Designing a minibinder for an ArnR1-like winged helix-turn-helix domain

The starting design is a 92-residue minibinder that lays helices 1 and 3 against its target, an ArnR1-like winged helix-turn-helix domain-containing protein.

Target: MLQLKEKLHLILKCISTDSMAKLKDMDRTLPLIEHLLFHGFIKELQDEYQEKKYEITDKGIKMLKNIEK

Starting design: SLIEELEKLQDEVEELFEKISEVDDGDEEVIKELLDRLKSIREEMDNKIEEAENDENADKELEKMIEHAKFFKEFAEELIEDLEEKLEKINQ

The predicted pose of the binder on its target:
């Protein structure tokens, strides 16, 4: 089972590289996304015809770098 | 307010995580200092989460803040384990 830090790393990396398909097998991804939105590590983008998309924020990039050190 | 106190504690965990990511694995004194601070913050989070959960006047905003604080408390617990592992390696 992945630790929380490892799950956050995967989510932030997938959002930053627009590779969300890799998250389909990870348990409880939606609650973690909600916490990342709440704390300002990612933001939700509006799409004219599409469902939710996310973009990593400057704060999220900093957290990603700290996890990777 | 309870919301402000819970938010401050989460900010402190974020700050400590940044410091932990910069620490030298062999720097026993700094690792012990960070561990002590992190354990103190976890205890404060535990107490404030319990206080907030017992608040009979809790609104939806406080209930959501409790959920986020629990998420950060779990994060802090993982950081504590990481630091304790570093100390064990130093003392071997």
């Amino acid at each position: 089972m992945l630790q929380l830090k490892e799950k956050l790393h995967l989510i932030l990396k997938c959002i930053s590289t627009d590779s969300m398909a890799k998250l389909k097998d990870m348990d409880r991804t939606l609650p973690l996304i909600e916490h990342l939105l709440f704390h300002g590590f990612i933001k939700e983008l509006q799409d004219e015809y599409q469902e939710k998309k996310y973009e990593i924020t400057d704060k999220g990039i900093k957290m990603l770098k700290n996890i990777e050190k | 307010s309870l919301i402000e106190e819970l938010e401050k504690l989460q900010d402190e965990v974020e700050e400590l995580f940044e410091k932990i990511s910069e620490v030298d694995d062999g720097d026993e004194e700094v690792i012990k200092e960070l561990l002590d601070r992190l354990k103190s913050i976890r205890e404060e989070m535990d107490n404030k989460i319990e206080e907030a959960e017992n608040d009979e006047n809790a609104d939806k905003e406080l209930e959501k803040m409790i959920e986020h604080a629990k998420f950060f408390k779990e994060f802090a617990e993982e950081l504590i384990e990481d630091l304790e592992e570093k100390l064990e390696k130093i003392n071997q």

Helix 1 sets Phe17 beside target Met63 and Ile67 and pairs glutamates with target lysines. Helix 3 presents Phe71, Phe72 and Phe75 to a surface that includes target Leu4, Leu8, His35 and Phe41.

All structures here are computed, and every effect comes from a model's assessment of the interface rather than from measurement. Each trial mutates the template, meaning the leading design at that point.

1. What does E74D + F75E do? Prediction: binding is weaker. In the template, Glu74 rests against target Leu4, and Phe75 against target Lys5 and Met63. The variant cannot be placed reliably, but a charged glutamate is probably a poor substitute for a ring beside methionine.

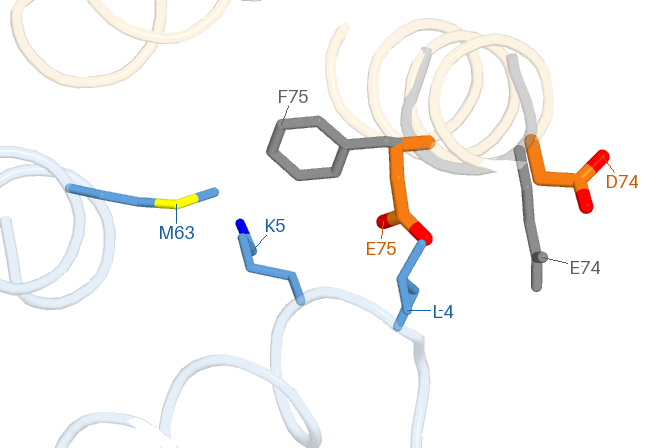
E74D + F75E overlaid on the template pose near target Leu4, Lys5 and Met63, with old side chains gray, new ones orange and target residues blue. Only one of the repeated predictions is pictured each time, with dashes for its possible hydrogen bonds; the text goes by what most predictions agree on, which may be fewer bonds.

2. How does E14D + E74D fare? Prediction: binding weakens, and the docking is uncertain. The template's Glu14 touches target Phe41 and forms a salt bridge with target Lys59. Aspartate keeps the charge but is one carbon shorter, so both mutations may leave their partners out of reach.

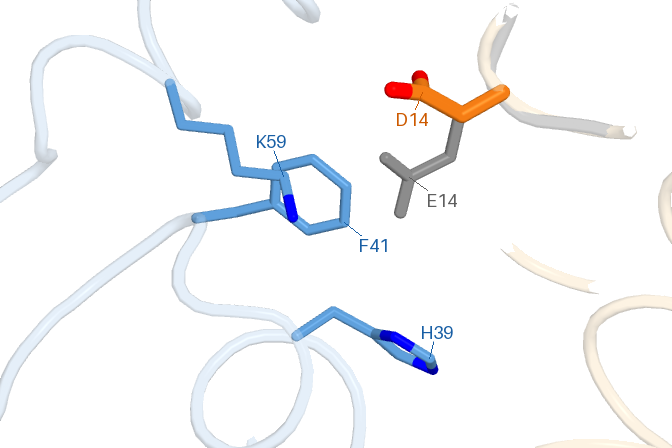
E14D overlaid on the template pose near target His39, Phe41 and Lys59.

3. What follows from E18L + M65P? Prediction: weaker binding, with no dependable pose. Leucine cannot keep Glu18's salt bridge to target Lys62. Proline replaces a methionine lying against target Phe38 and may also distort helix 3.

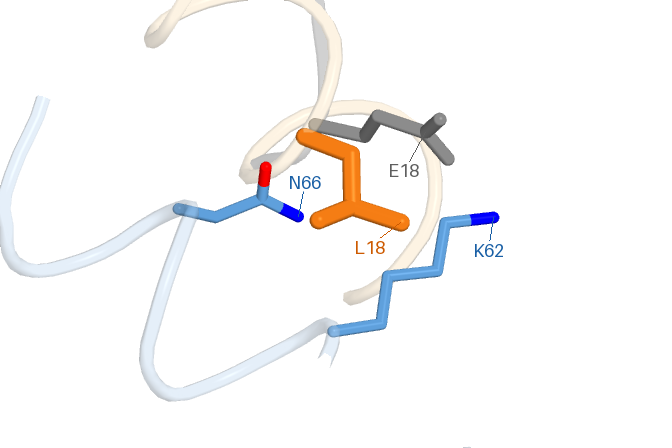
E18L overlaid on the template pose near target Lys62 and Asn66.

4. And F17Q + S21Q? Prediction: this pair binds less strongly. Phe17 ordinarily sits among target Lys5, Met63, Asn66 and Ile67, with Ser21 beside target Asn66 and Lys69. The new arrangement is unresolved; glutamine may cover less surface than the ring or crowd the serine's site.

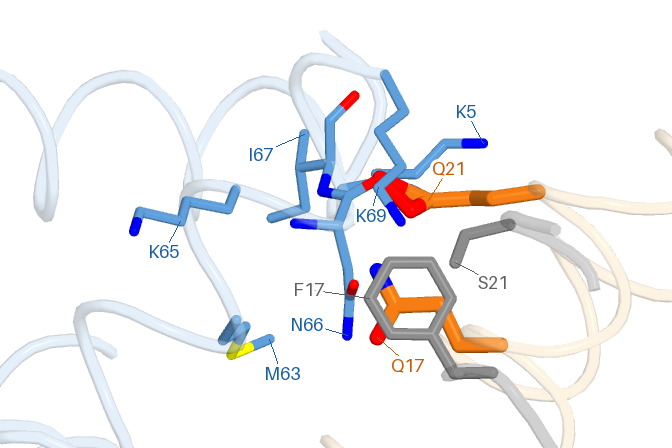
F17Q + S21Q near target Lys5, Met63, Asn66, Ile67 and Lys69.

5. Does F17M + E74R help? Prediction: no, binding is weaker, and placement is unreliable. Methionine stays nonpolar but lacks the flat face Phe17 offers target Ile67. Arginine reverses the charge next to target Leu4, and either mutation could be responsible.

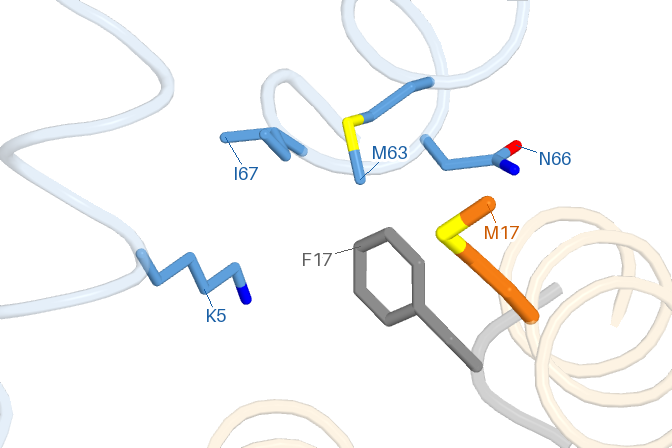
F17M near target Lys5, Met63, Asn66 and Ile67.

6. What about F17Y + D82Q? Prediction: binding loses strength. Tyrosine keeps the ring near target Met63 but adds a hydroxyl, while neutral glutamine gives up Asp82's salt bridge to target Lys5. Without a trustworthy pose, the cause stays open.

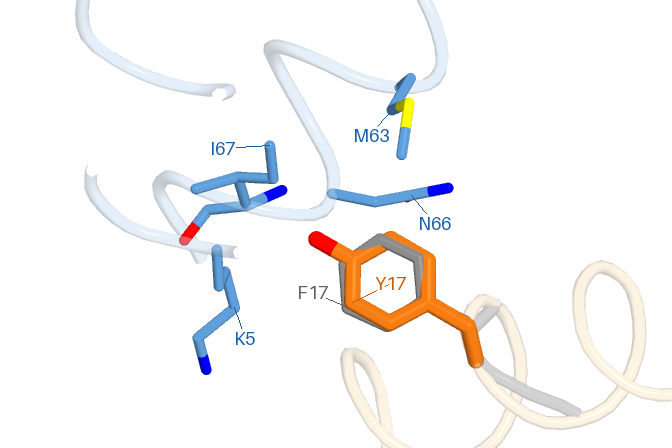
F17Y overlaid on the template pose near target Lys5, Met63, Asn66 and Ile67.

7. Where does E14D + D82L lead? Prediction: to weaker binding and an unsettled pose. The template's salt bridges to target Lys59 and Lys5 are both at stake, one through a shortened acid and the other through a leucine that cannot pair with a charge.

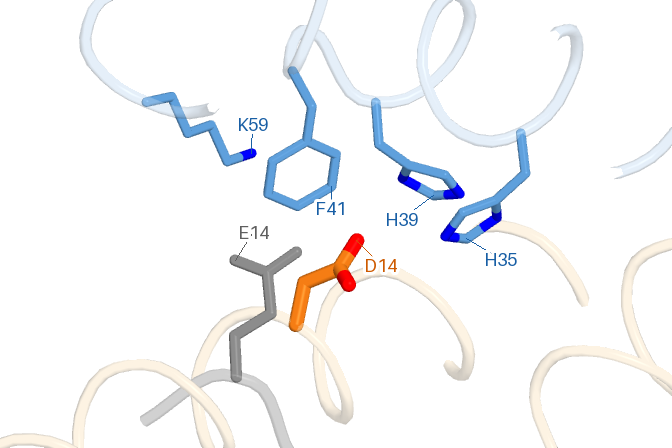
E14D near target His35, His39, Phe41 and Lys59.

8. How does E14N + D82S compare with the template? Prediction: it binds more weakly, with no clear docking. Both new residues can form hydrogen bonds, but neither is charged. That suggests polarity alone is not enough opposite target Lys59 and Lys5.

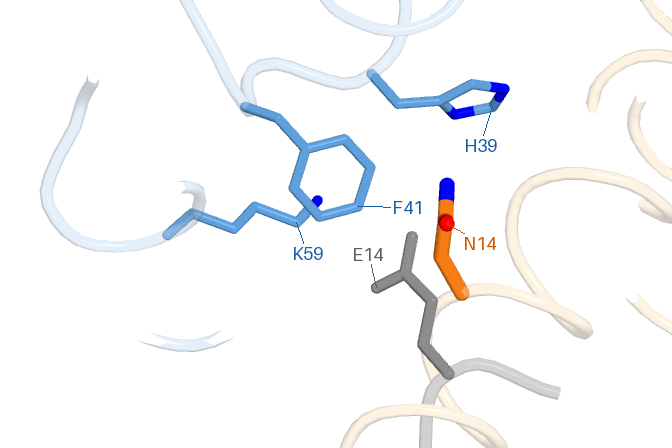
E14N near target His39, Phe41 and Lys59.

9. What is the effect of S21W + F71L? Prediction: binding is weaker, and its geometry is doubtful. Phe71 nestles among target Leu4, Leu8, Leu32 and His35, a space leucine may underfill. Tryptophan, meanwhile, may be too bulky beside target Asn66.

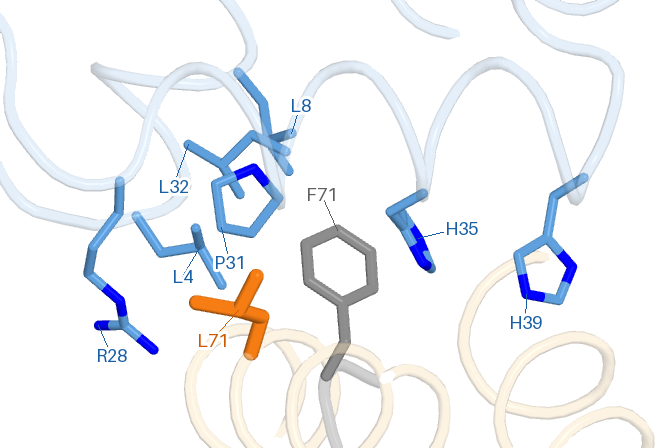
F71L near target Leu4, Leu8, Leu32 and His35.

10. What happens with E18D + H68L? Prediction: binding weakens, and no pose is convincing. His68 lies against target Phe38 and hydrogen-bonds to target His35, a bond leucine's side chain cannot make. Asp18 shortens the acid facing target Lys62.

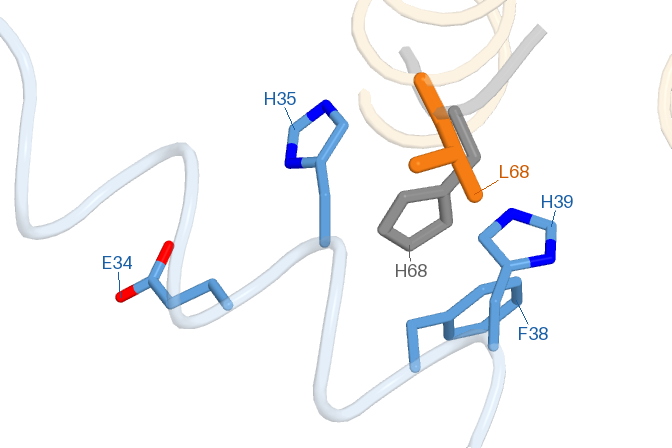
H68L near target Glu34, His35, Phe38 and His39.

11. And E18D + K64E? Prediction: binding is stronger, and this becomes the template. Asp18 keeps the salt bridge to target Lys62 and adds a hydrogen bond to target Asn66. Glu64 has no lasting contact, so Lys64's salt bridge to target Glu34 is gone. Elsewhere, Glu74 now pairs with target Arg28 and Phe75 reaches target Leu8. Neither mutation is isolated, but the result points toward H68L as the liability in trial 10.

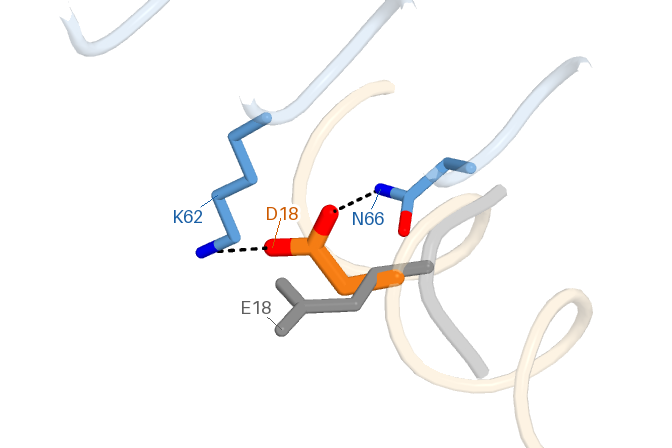
E18D near target Lys62 and Asn66.

12. Does E43A + E81Q make a difference? Prediction: yes, binding strengthens, and both mutations carry forward. Position 43, on helix 2, makes no stable target contact before or after, and Gln81 only grazes target Gln3, as the glutamate did. The contacts do not explain the gain.

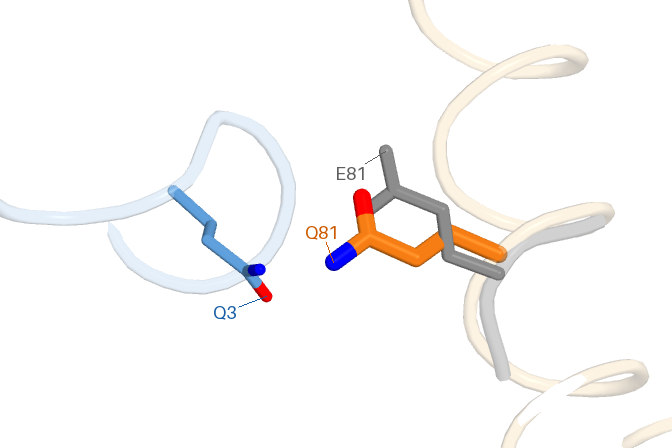
E81Q near target Gln3.

13. How does M65N + F71S turn out? Prediction: binding is much weaker, with no credible placement. Small polar residues replace the methionine against target Phe38 and the ring among target Leu4, Leu8, Leu32, His35 and His39. Lost nonpolar contact is the likely cost.

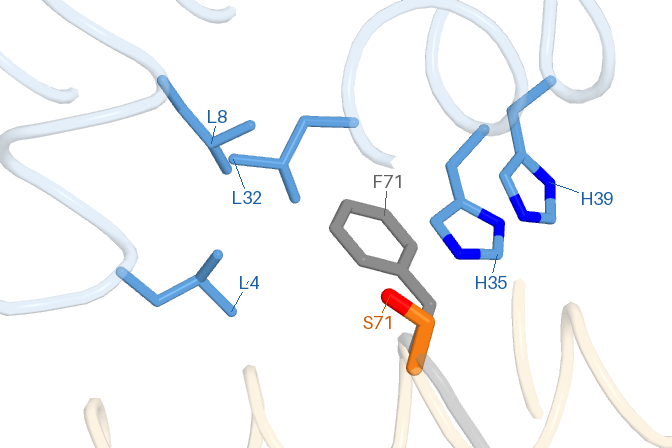
F71S overlaid on the template pose near target Leu4, Leu8, Leu32, His35 and His39.

14. What comes of F75E + D82E? Prediction: far weaker binding, in a different pose. Where Phe75 touched target Leu4, Leu8 and Met63, Glu75 instead hydrogen-bonds to target His35. Position 82 trades target Lys5 for target Arg28. These new polar contacts apparently do not make up for leaving the nonpolar patch.

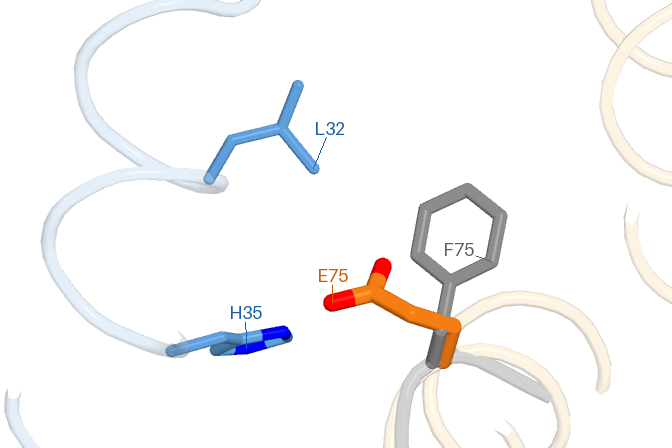
F75E near target Leu32 and His35, with the old binder overlaid on the new pose.

15. What does D18N + E78M bring? Prediction: a large drop in binding strength, and an uncertain pose. Asparagine removes the charge facing target Lys62. Methionine cannot reproduce Glu78's hydrogen bonds to the backbone of target Leu4 and Lys5, which may be an important anchor.

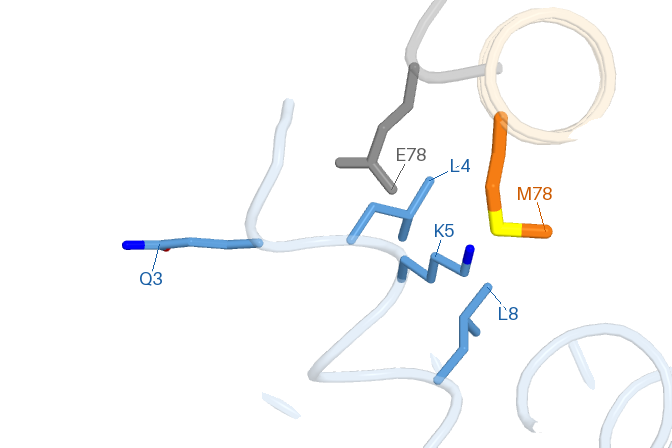
E78M near target Gln3, Leu4, Lys5 and Leu8.

16. How about M65I + F75Y? Prediction: binding is much weaker, and the model cannot settle on a pose. Branched isoleucine may fit target Phe38 less well than flexible methionine. Tyrosine may push a hydroxyl into the nonpolar patch at target Leu4, Leu8 and Met63.

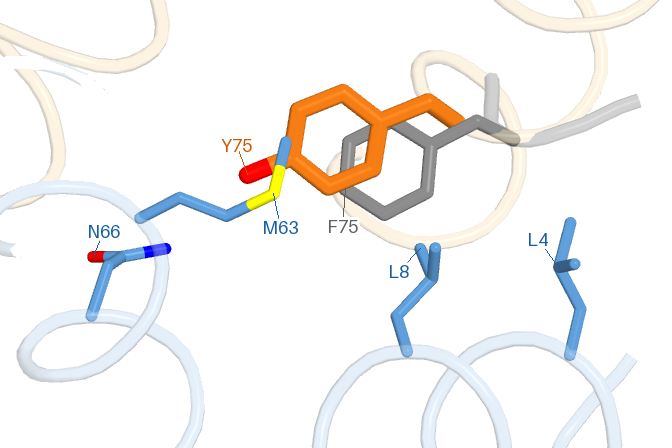
F75Y near target Leu4, Leu8, Met63 and Asn66.

17. What does F17H + F72D do? Prediction: binding is much stronger, and both mutations are kept. His17 retains the template's contacts with target Asn66 and Ile67 and also reaches target Met63. Phe72 lay against target His39 and Phe41, whereas Asp72 hydrogen-bonds to target His35 and His39. Phe71 shifts from target Leu8 and His39 toward target Arg28 and Pro31, and Phe75 leaves target Leu4. An acid plausibly suits the histidines, which can donate hydrogen bonds, though the credit cannot be divided between the mutations.

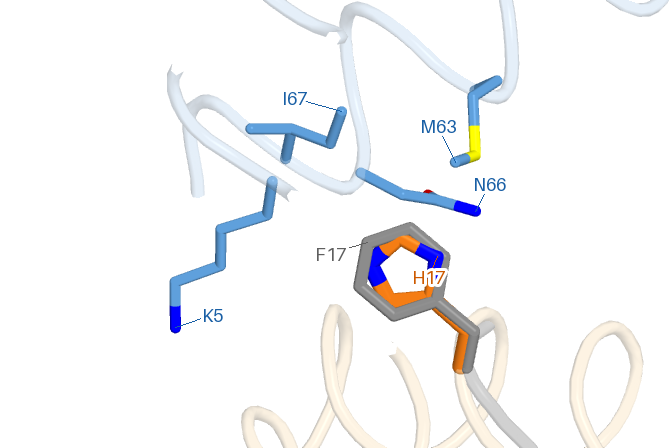
F17H near target Lys5, Met63, Asn66 and Ile67.

The design from trial 17 is the best overall, carrying F17H + E18D + E43A + K64E + F72D + E81Q. Its interface is modelled with confidence, and its predicted binding is much stronger than the starting design's.

Final design: SLIEELEKLQDEVEELHDKISEVDDGDEEVIKELLDRLKSIRAEMDNKIEEAENDENADKELEEMIEHAKFDKEFAEELIQDLEEKLEKINQ

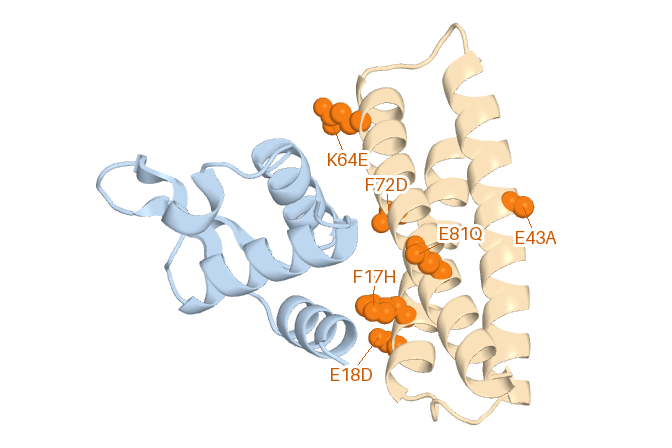
The final complex, with the target pale blue, the binder pale orange and side chains that differ from the start as orange spheres.

What does this target want? Since mutations come in pairs, the preference at any one position is an inference. On helix 3, the predictions favor phenylalanine at 71 and 75 against the target's leucines and Met63, with methionine at 65 against target Phe38. Beside the target's histidines they favor hydrogen bonding, from His68 and Asp72. On helix 1, they favor a compact ring, histidine, at 17 and a small serine at 21.

Around these contacts, the predictions favor acids of suitable length: Glu14 for target Lys59, Asp18 for target Lys62, Glu74 for target Arg28, Asp82 for target Lys5 and Glu78 for the backbone of target Leu4 and Lys5. They argue against neutralizing those acids, shortening Glu14 or Glu74, replacing Met65 or His68, shrinking Phe71 and adding polarity at 75.